# Side-chain swaps in a minibinder against an ArsR family regulator

The starting design was an 85-residue, three-helix minibinder that laid its first two helices and their neighbouring loops against helices of the target, a DNA-binding transcriptional regulator of the ArsR family.

Target sequence: MASDRLSVIFAALADPTRRAILTRLAEGDATVSELAEPFSISLPAISRHLKVLEQAGLITRSRTAQWRSSSLNAEPLREATEWMERYRQFWDANFERLDAHLRRIMQAQQDEPAAPQTNRAESEGKTS

Starting design: SDEEKVKILKEIKSNFKEADAKLQELSEKTGILKILYAMDLLEAMIEFGGKIKNEDFDDIDELKKARSIGRKIKSEAEEALKKAN

The two are predicted to dock like this:
């Protein structure tokens, strides 16, 4: 249950339009019409985005209002941020693996020439 | 070439680290909006992390795509930070 919540939050955040909607709601509440106008997308498309955001808990909508307004709910954003901070620990390990890979490539360049010598190199490239 | 791949990989790492640092600075100014700007970085880091784990660096065109993504994300972090001023 709790782990599925985080997956739902990140799925909702994975769309640039939904992130732009949330950025706008951080400046203040808005109705569907107010949200649709600046993004130049259809009202059904905005309504579908808002339903996804609401199901993830990222917005709340008026329960009884005839003019339904959407408001940002920051709690899931805090949850996603905390997860991302823990993910950065994995990134240190990934960067160390990358560094080890780069050292292997650079070491091979220094040690090798390998190449035997007799041949092929530059002049052979001309023959075609 | 291996030399070109090394340069690209070093730049990708640098761009991700610089973008992360700028987004951290942004969170000190705007708090909760950091994650909204960090999703592209997170997605790119997850995808590139898979390439690191599998040591999948043979396709230089894929590395150039990752470099382009890193440059874009770094630029977006810079713009977001300027806008927050």
């Amino acid at each position: 249950m709790a782990s599925d919540r985080l997956s739902v939050i990140f799925a909702a955040l994975a769309d640039p339009t939904r992130r732009a909607i949330l950025t706008r709601l951080a400046e203040g509440d808005a109705t569907v019409s107010e949200l649709a106008e600046p993004f130049s997308i259809s009202l059904p498309a905005i309504s579908r985005h808002l339903k996804v955001l609401e199901q993830a808990g990222l917005i709340t909508r008026s329960r009884t209002a005839q003019w339904r307004s959407s408001s940002l709910n920051a709690e899931p954003l805090r949850e996603a941020t905390e997860w991302m901070e823990r993910y950065r620990q994995f990134w240190d390990a990934n960067f160390e693996r990358l560094d080890a890979h780069l050292r292997r490539i650079m070491q091979a360049q220094q040690d090798e020439p390998a190449a035997p010598q007799t041949n092929r190199a530059e002049s052979e490239g001309k023959t075609s | 070439s291996d030399e070109e791949k090394v340069k690209i990989l070093k730049e990708i790492k640098s761009n991700f680290k610089e973008a992360d640092a700028k987004l951290q600075e942004l969170s000190e100014k705007t708090g909760i909006l950091k994650i909204l700007y960090a999703m592209d970085l997170l997605e790119a880091m997850i995808e590139f992390g898979g390439k690191i784990k599998n040591e999948d660096f043979d396709d230089i065109d894929e590395l150039k795509k990752a470099r382009s993504i890193g440059r874009k994300i770094k630029s977006e972090a810079e713009e977001a930070l300027k806008k927050a001023n």

Binder helix 1 followed the target from R88 to I105, while helix 2 set I35, L36 and M39 against target F10, L13, L22, L77 and M84. Salt bridges included binder D20 to target R88 and binder D40 to target R19.

All structures and outcomes here are computed predictions, untested by experiment. Each design was built from and compared with the reference, the best design so far. Residues belong to the binder unless marked as the target's.

## E47K/A66F

E47K/A66F left predicted affinity about the same, and the start remained the reference. Neither position held a steady target contact before or after, which may explain why reversing a charge and adding a ring mattered so little.

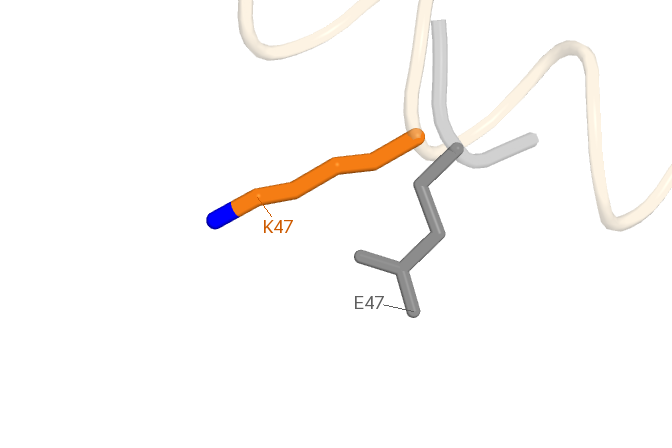
E47K, with no target residue near enough to draw; close-ups show old side chains in gray, new ones in orange and target residues in blue. Throughout, dashed lines are the polar contacts of just the one model drawn; the discussion ignores those that don't recur across predictions.

## L36K/D40Q/M45R

L36K/D40Q/M45R came out behind in the prediction. L36 had rested against target L22 and T23, D40 had paired with target R19, and M45 had touched target W91. The variant could not be placed reliably, but added positive charge plausibly suits neither those surfaces nor the arginine.

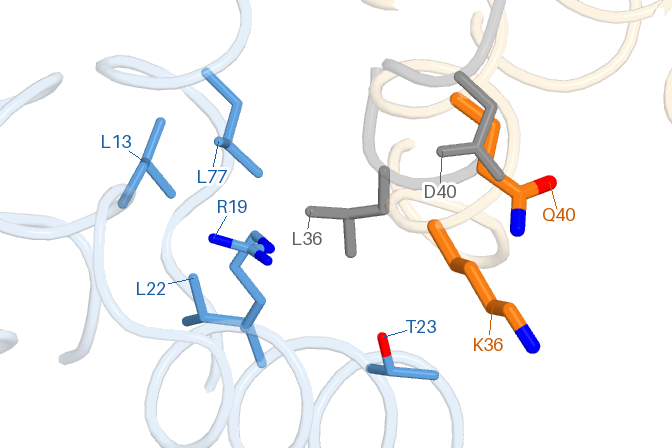
L36K/D40Q beside target L13, R19, L22, T23 and L77.

## I35R/E55F

Computed binding went down with I35R/E55F. The swaps put a charge where I35 had met target L77 and M84, and removed the acid paired with target R104. Either could have hurt, and no dependable arrangement emerged to distinguish them.

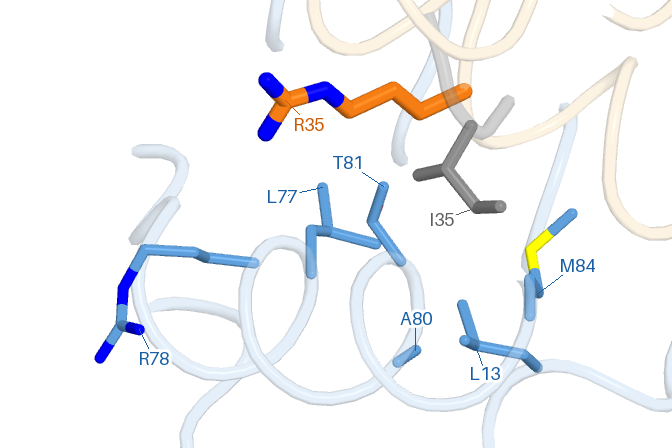
I35R among target L13, L77, T81 and M84.

## F16I/M39D/M45I

F16I/M39D/M45I ranked far worse, with its placement uncertain. F16 and M45 had both touched target W91, while M39 had lain against target F10, L13 and R19. Burying aspartate in that largely nonpolar patch was probably costly, although its effect was not isolated.

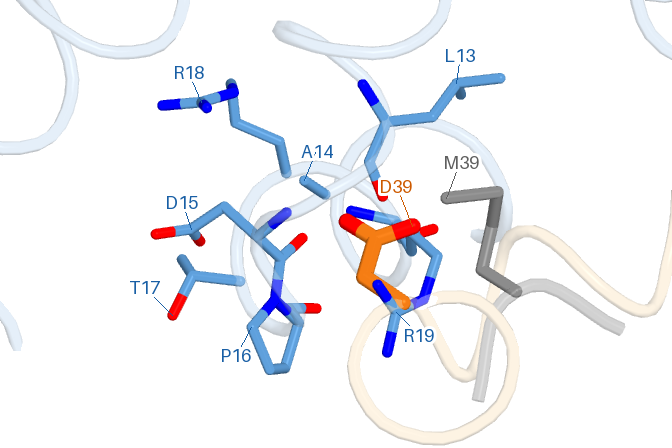
M39D laid onto the earlier pose, near target L13, A14 and R19.

## F16Y/F48R

Predicted affinity was much lower for F16Y/F48R. F16 had leaned on target W91, and F48 had only grazed target L98. The new complex was too uncertain to interpret, and those modest contacts do not explain so large a loss.

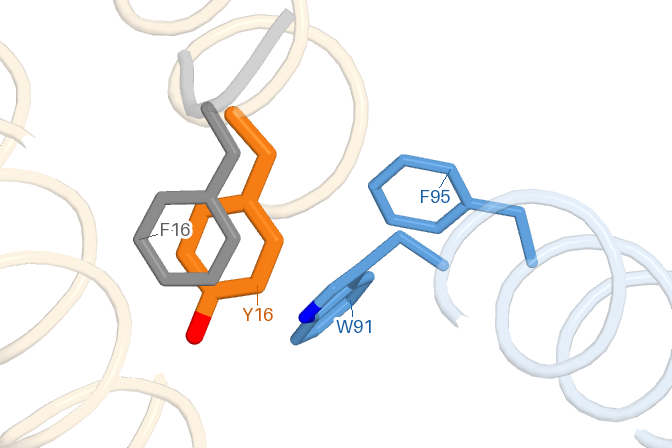
F16Y laid onto the earlier pose, beside target W91 and F95.

## A66F/G70V

A66F/G70V came out far ahead in the prediction and became the reference. Neither helix 3 position touched the target steadily, before or after. Elsewhere, V6 and K10 gained target M106 and I35 gained target F10, while L36 lost target T23.

The benefit was presumably indirect: replacing a flexible glycine can steady a helix or fill space between helices. A66F had made no difference alongside E47K, which points toward G70V or the combination, but G70V was never tried alone.

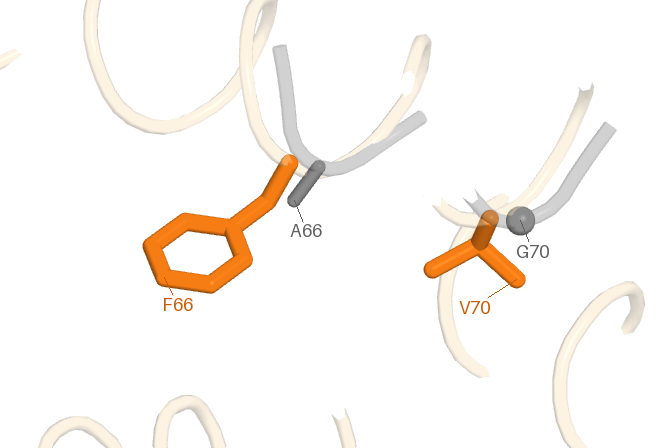
A66F/G70V, with no target residue close enough to draw.

## F16Y/L33N

F16Y/L33N ranked level with the reference and was not kept. Tyrosine preserved the ring's contacts with target W91 and F95. In the loop, L33 had only brushed target L77, whereas N33 settled against it and hydrogen-bonded to target T81, with no net gain.

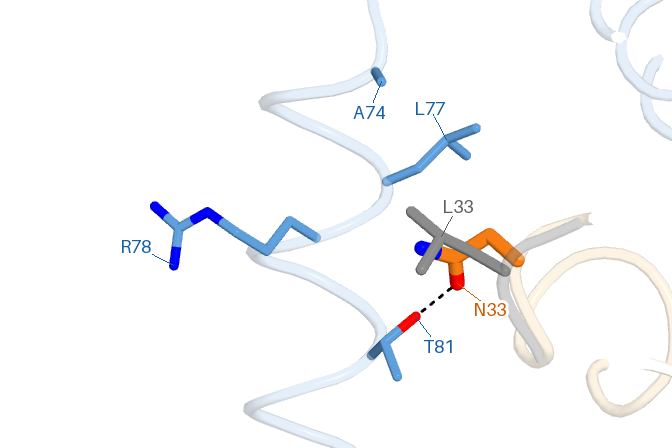
L33N near target A74, L77, R78 and T81.

## D2L/I46A/I52Y

With D2L/I46A/I52Y, computed binding fell sharply and no reliable placement remained. D2 had touched target I105, I46 target Y87, and I52 target N94, R97 and L98. Alanine may have left a gap, or tyrosine may have crowded its site.

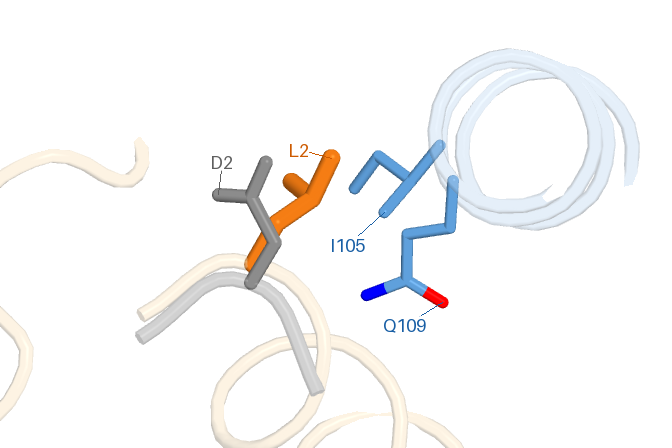
D2L laid onto the earlier pose, near target I105 and Q109.

## D40G/M45L/F57R

D40G/M45L/F57R fell far behind in the prediction. Glycine removed the acid facing target R19, leucine reshaped the side chain beside target W91, and arginine replaced a ring lying on target L98 and H101. With the new geometry unresolved, any of these could be responsible.

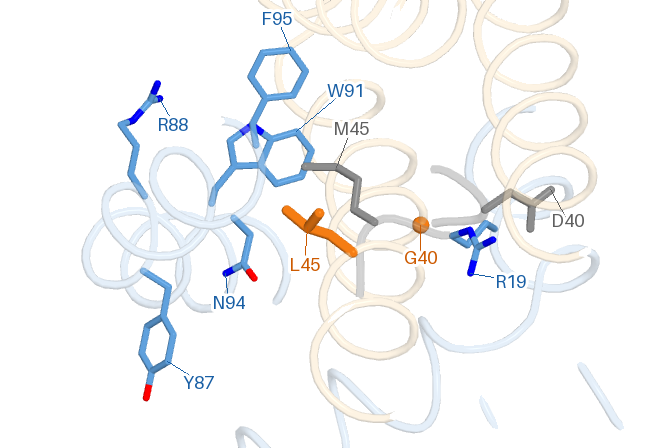
M45L/D40G with target R19, Y87, R88 and W91.

## E3D/L36A

E3D/L36A ranked far worse. D3 turned a marginal contact with target Q109 into a hydrogen bond. However, L36 had nestled against target R19, L22 and L77, and A36 merely skimmed target R19 and T23. Lost nonpolar bulk seems the likelier cause.

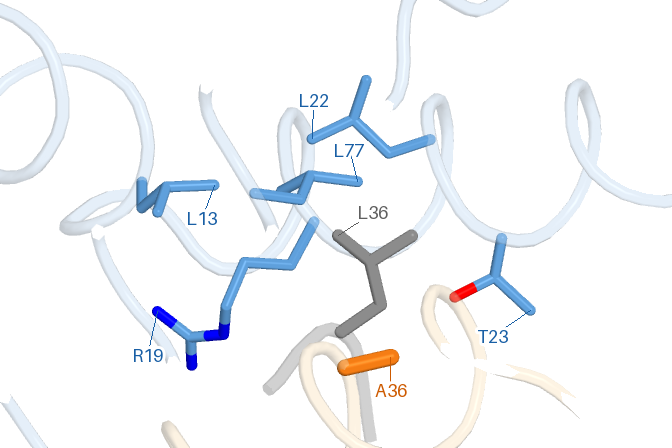
L36A facing target R19, L22, T23 and L77.

## A38V/D40Q

Predicted affinity dropped steeply for A38V/D40Q, which found no trustworthy position on the target. A38 had sat against target M84, where branched valine may not fit, and neutral glutamine could not reproduce the salt bridge to target R19.

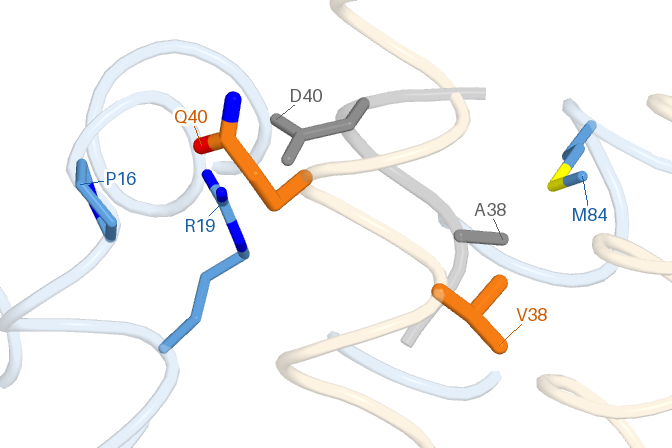
D40Q/A38V laid onto the earlier pose, with target P16, R19 and M84.

## Q24V/D40L

Q24V/D40L sent computed binding far down. Position 24 stayed peripheral, brushing target R88 instead of E85. L40 still touched target R19 but could not pair with its charge, suggesting that contact alone is insufficient there. Contacts also shifted elsewhere, with F16 losing target W91 and I35 losing target F10.

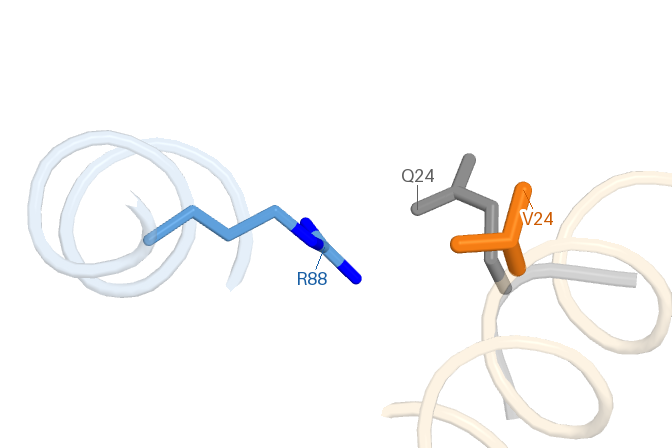
Q24V near target R88, with the old binder laid onto the new pose.

## D20S/E43D/I46W

D20S/E43D/I46W ranked far worse, and its docking was doubtful. Serine removed the charge paired with target R88, while tryptophan may have been too large for the place I46 held against target Y87. E43 had scarcely reached target A14.

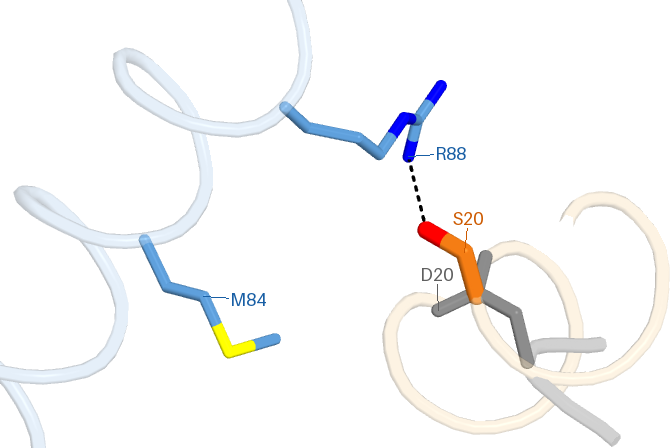
D20S near target M84 and R88.

## F16M/L33P/I46M

Predicted affinity was higher for F16M/L33P/I46M, which became the reference. M16 kept target W91 but gave up target F95, P33 sat more fully against target L77, and M46 reached target W83 as well as Y87. I35 also gained a backbone hydrogen bond with target T81, and I52 reached target W91.

Proline may have stiffened the loop leading into helix 2, and flexible methionine may fit well between aromatic rings. No swap can be credited separately.

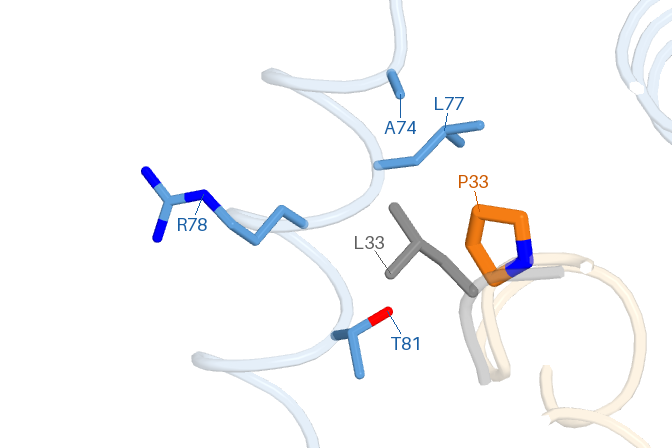
L33P beside target A74, L77, R78 and T81.

## I12L/M16I/L36K

I12L/M16I/L36K came out far behind in the prediction. Position 12 lost target F95, and position 16 moved from target W91 to F95. K36 kept target L77 and hydrogen-bonded to target T23 but left target R19 and L22, apparently a poor exchange for leucine's fit.

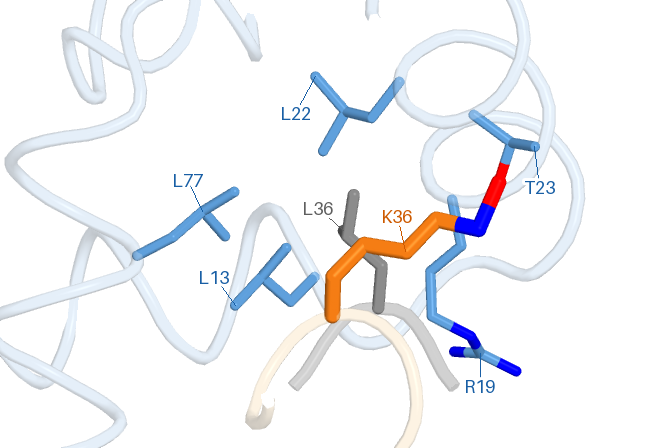
L36K with target R19, L22, T23 and L77.

## D2N/I35L/Y37L

Computed binding went down greatly with D2N/I35L/Y37L. Position 2 stayed marginal, and position 37 had no steady target contact either way. L35 kept target F10, L13, A80 and M84 but lost target L77 and T81, including the backbone hydrogen bond. Isoleucine's branching probably matters here, though Y37L could have disturbed the binder itself.

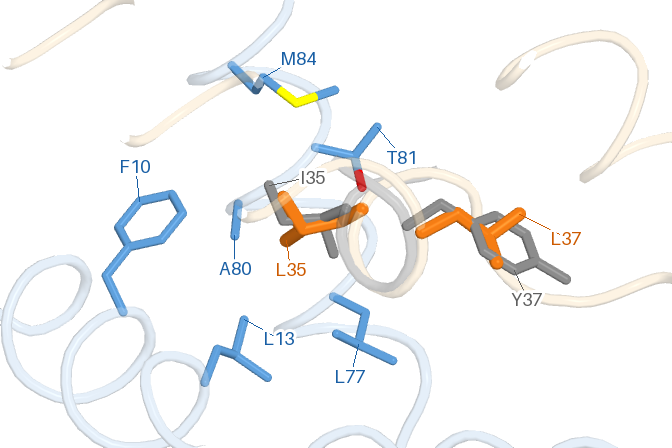
I35L/Y37L with target F10, L13, L77, T81 and M84.

## I32T/G49F

I32T/G49F ranked worse. T32 loosened the contact with target A26. F49 spread over target Y87, W91, N94 and F95, where glycine had made little contact, but M16 lost target W91 and M45 lost target Y87. The ring may have displaced useful neighbours.

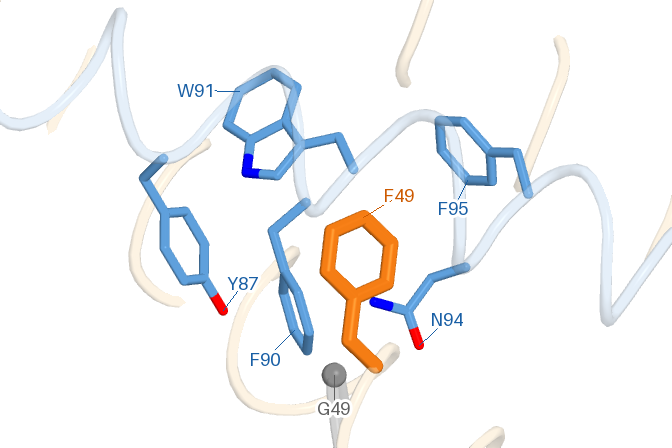
G49F among target Y87, W91, N94 and F95.

## K10Y/M16Y

Predicted affinity was essentially unchanged by K10Y/M16Y, so the reference stood. Y10 removed a positive charge near target R103. Y16 kept target W91, reached target R88 and hydrogen-bonded to target D92. These seemingly helpful changes do not explain the tie.

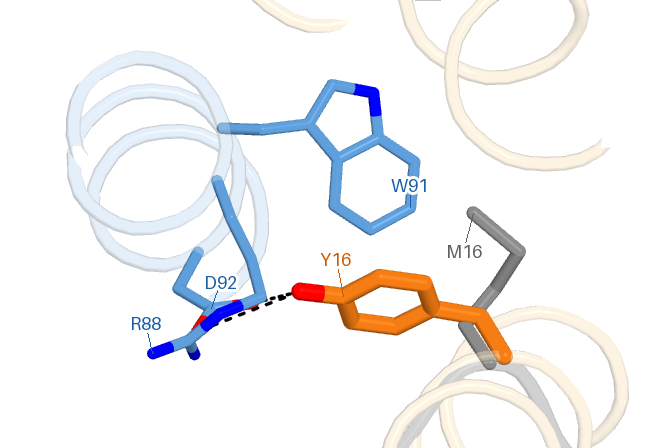
M16Y beside target R88, W91 and D92.

## L36P/M46K

L36P/M46K landed far behind in the prediction. P36 kept target L77 and made a backbone hydrogen bond with target R19, but no longer lay against target R19 or L22. K46 retained target Y87 and lost target W83. Reduced nonpolar coverage at either site could account for the decline.

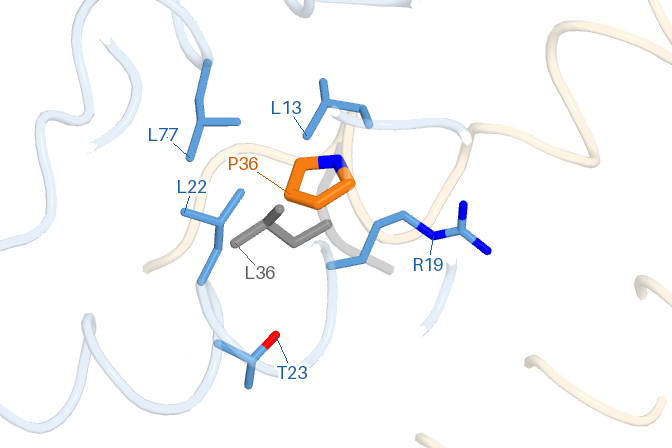
L36P near target L13, R19, L22 and L77.

## The design carrying F16M/L33P/I46M/A66F/G70V

The best design overall combined A66F/G70V with F16M/L33P/I46M and ranked far better than the start. Its interface was confidently predicted, and F66 now touched target W91.

Final design: SDEEKVKILKEIKSNMKEADAKLQELSEKTGIPKILYAMDLLEAMMEFGGKIKNEDFDDIDELKKFRSIVRKIKSEAEEALKKAN

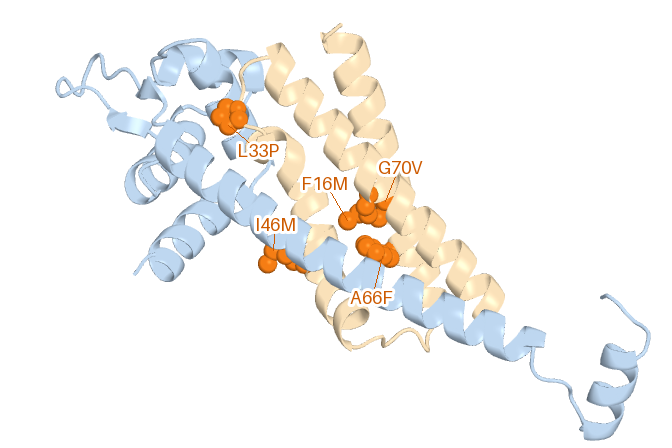
The final complex, with the target pale blue, the binder pale orange and side chains that differ from the start as orange spheres.

## What this target wants

The predictions favored a nonpolar helix 2 face: isoleucine at 35 against target F10, L13, L77 and M84, leucine at 36 against target R19 and L22, and methionine at 39 beside them. Methionines at 45 and 46 together covered target W83, Y87 and W91, while V6, L9 and I12 extended the interface along helix 1. Aspartate at 40 paired with target R19, and every design replacing it ranked worse, though always alongside other swaps.

Position 16, beside target W91, accommodated phenylalanine, methionine or tyrosine in suitable combinations, and loop position 33 accommodated leucine, asparagine or proline. The predictions also favored F66 with V70 in helix 3, possibly as support for the binding face.

They disfavored designs that put charges at 35, 36, 39, 45 or 46, shrank L36, reshaped I35 or removed the acid at 40. Extra contacts alone did not ensure higher predicted affinity, particularly when existing ones were lost.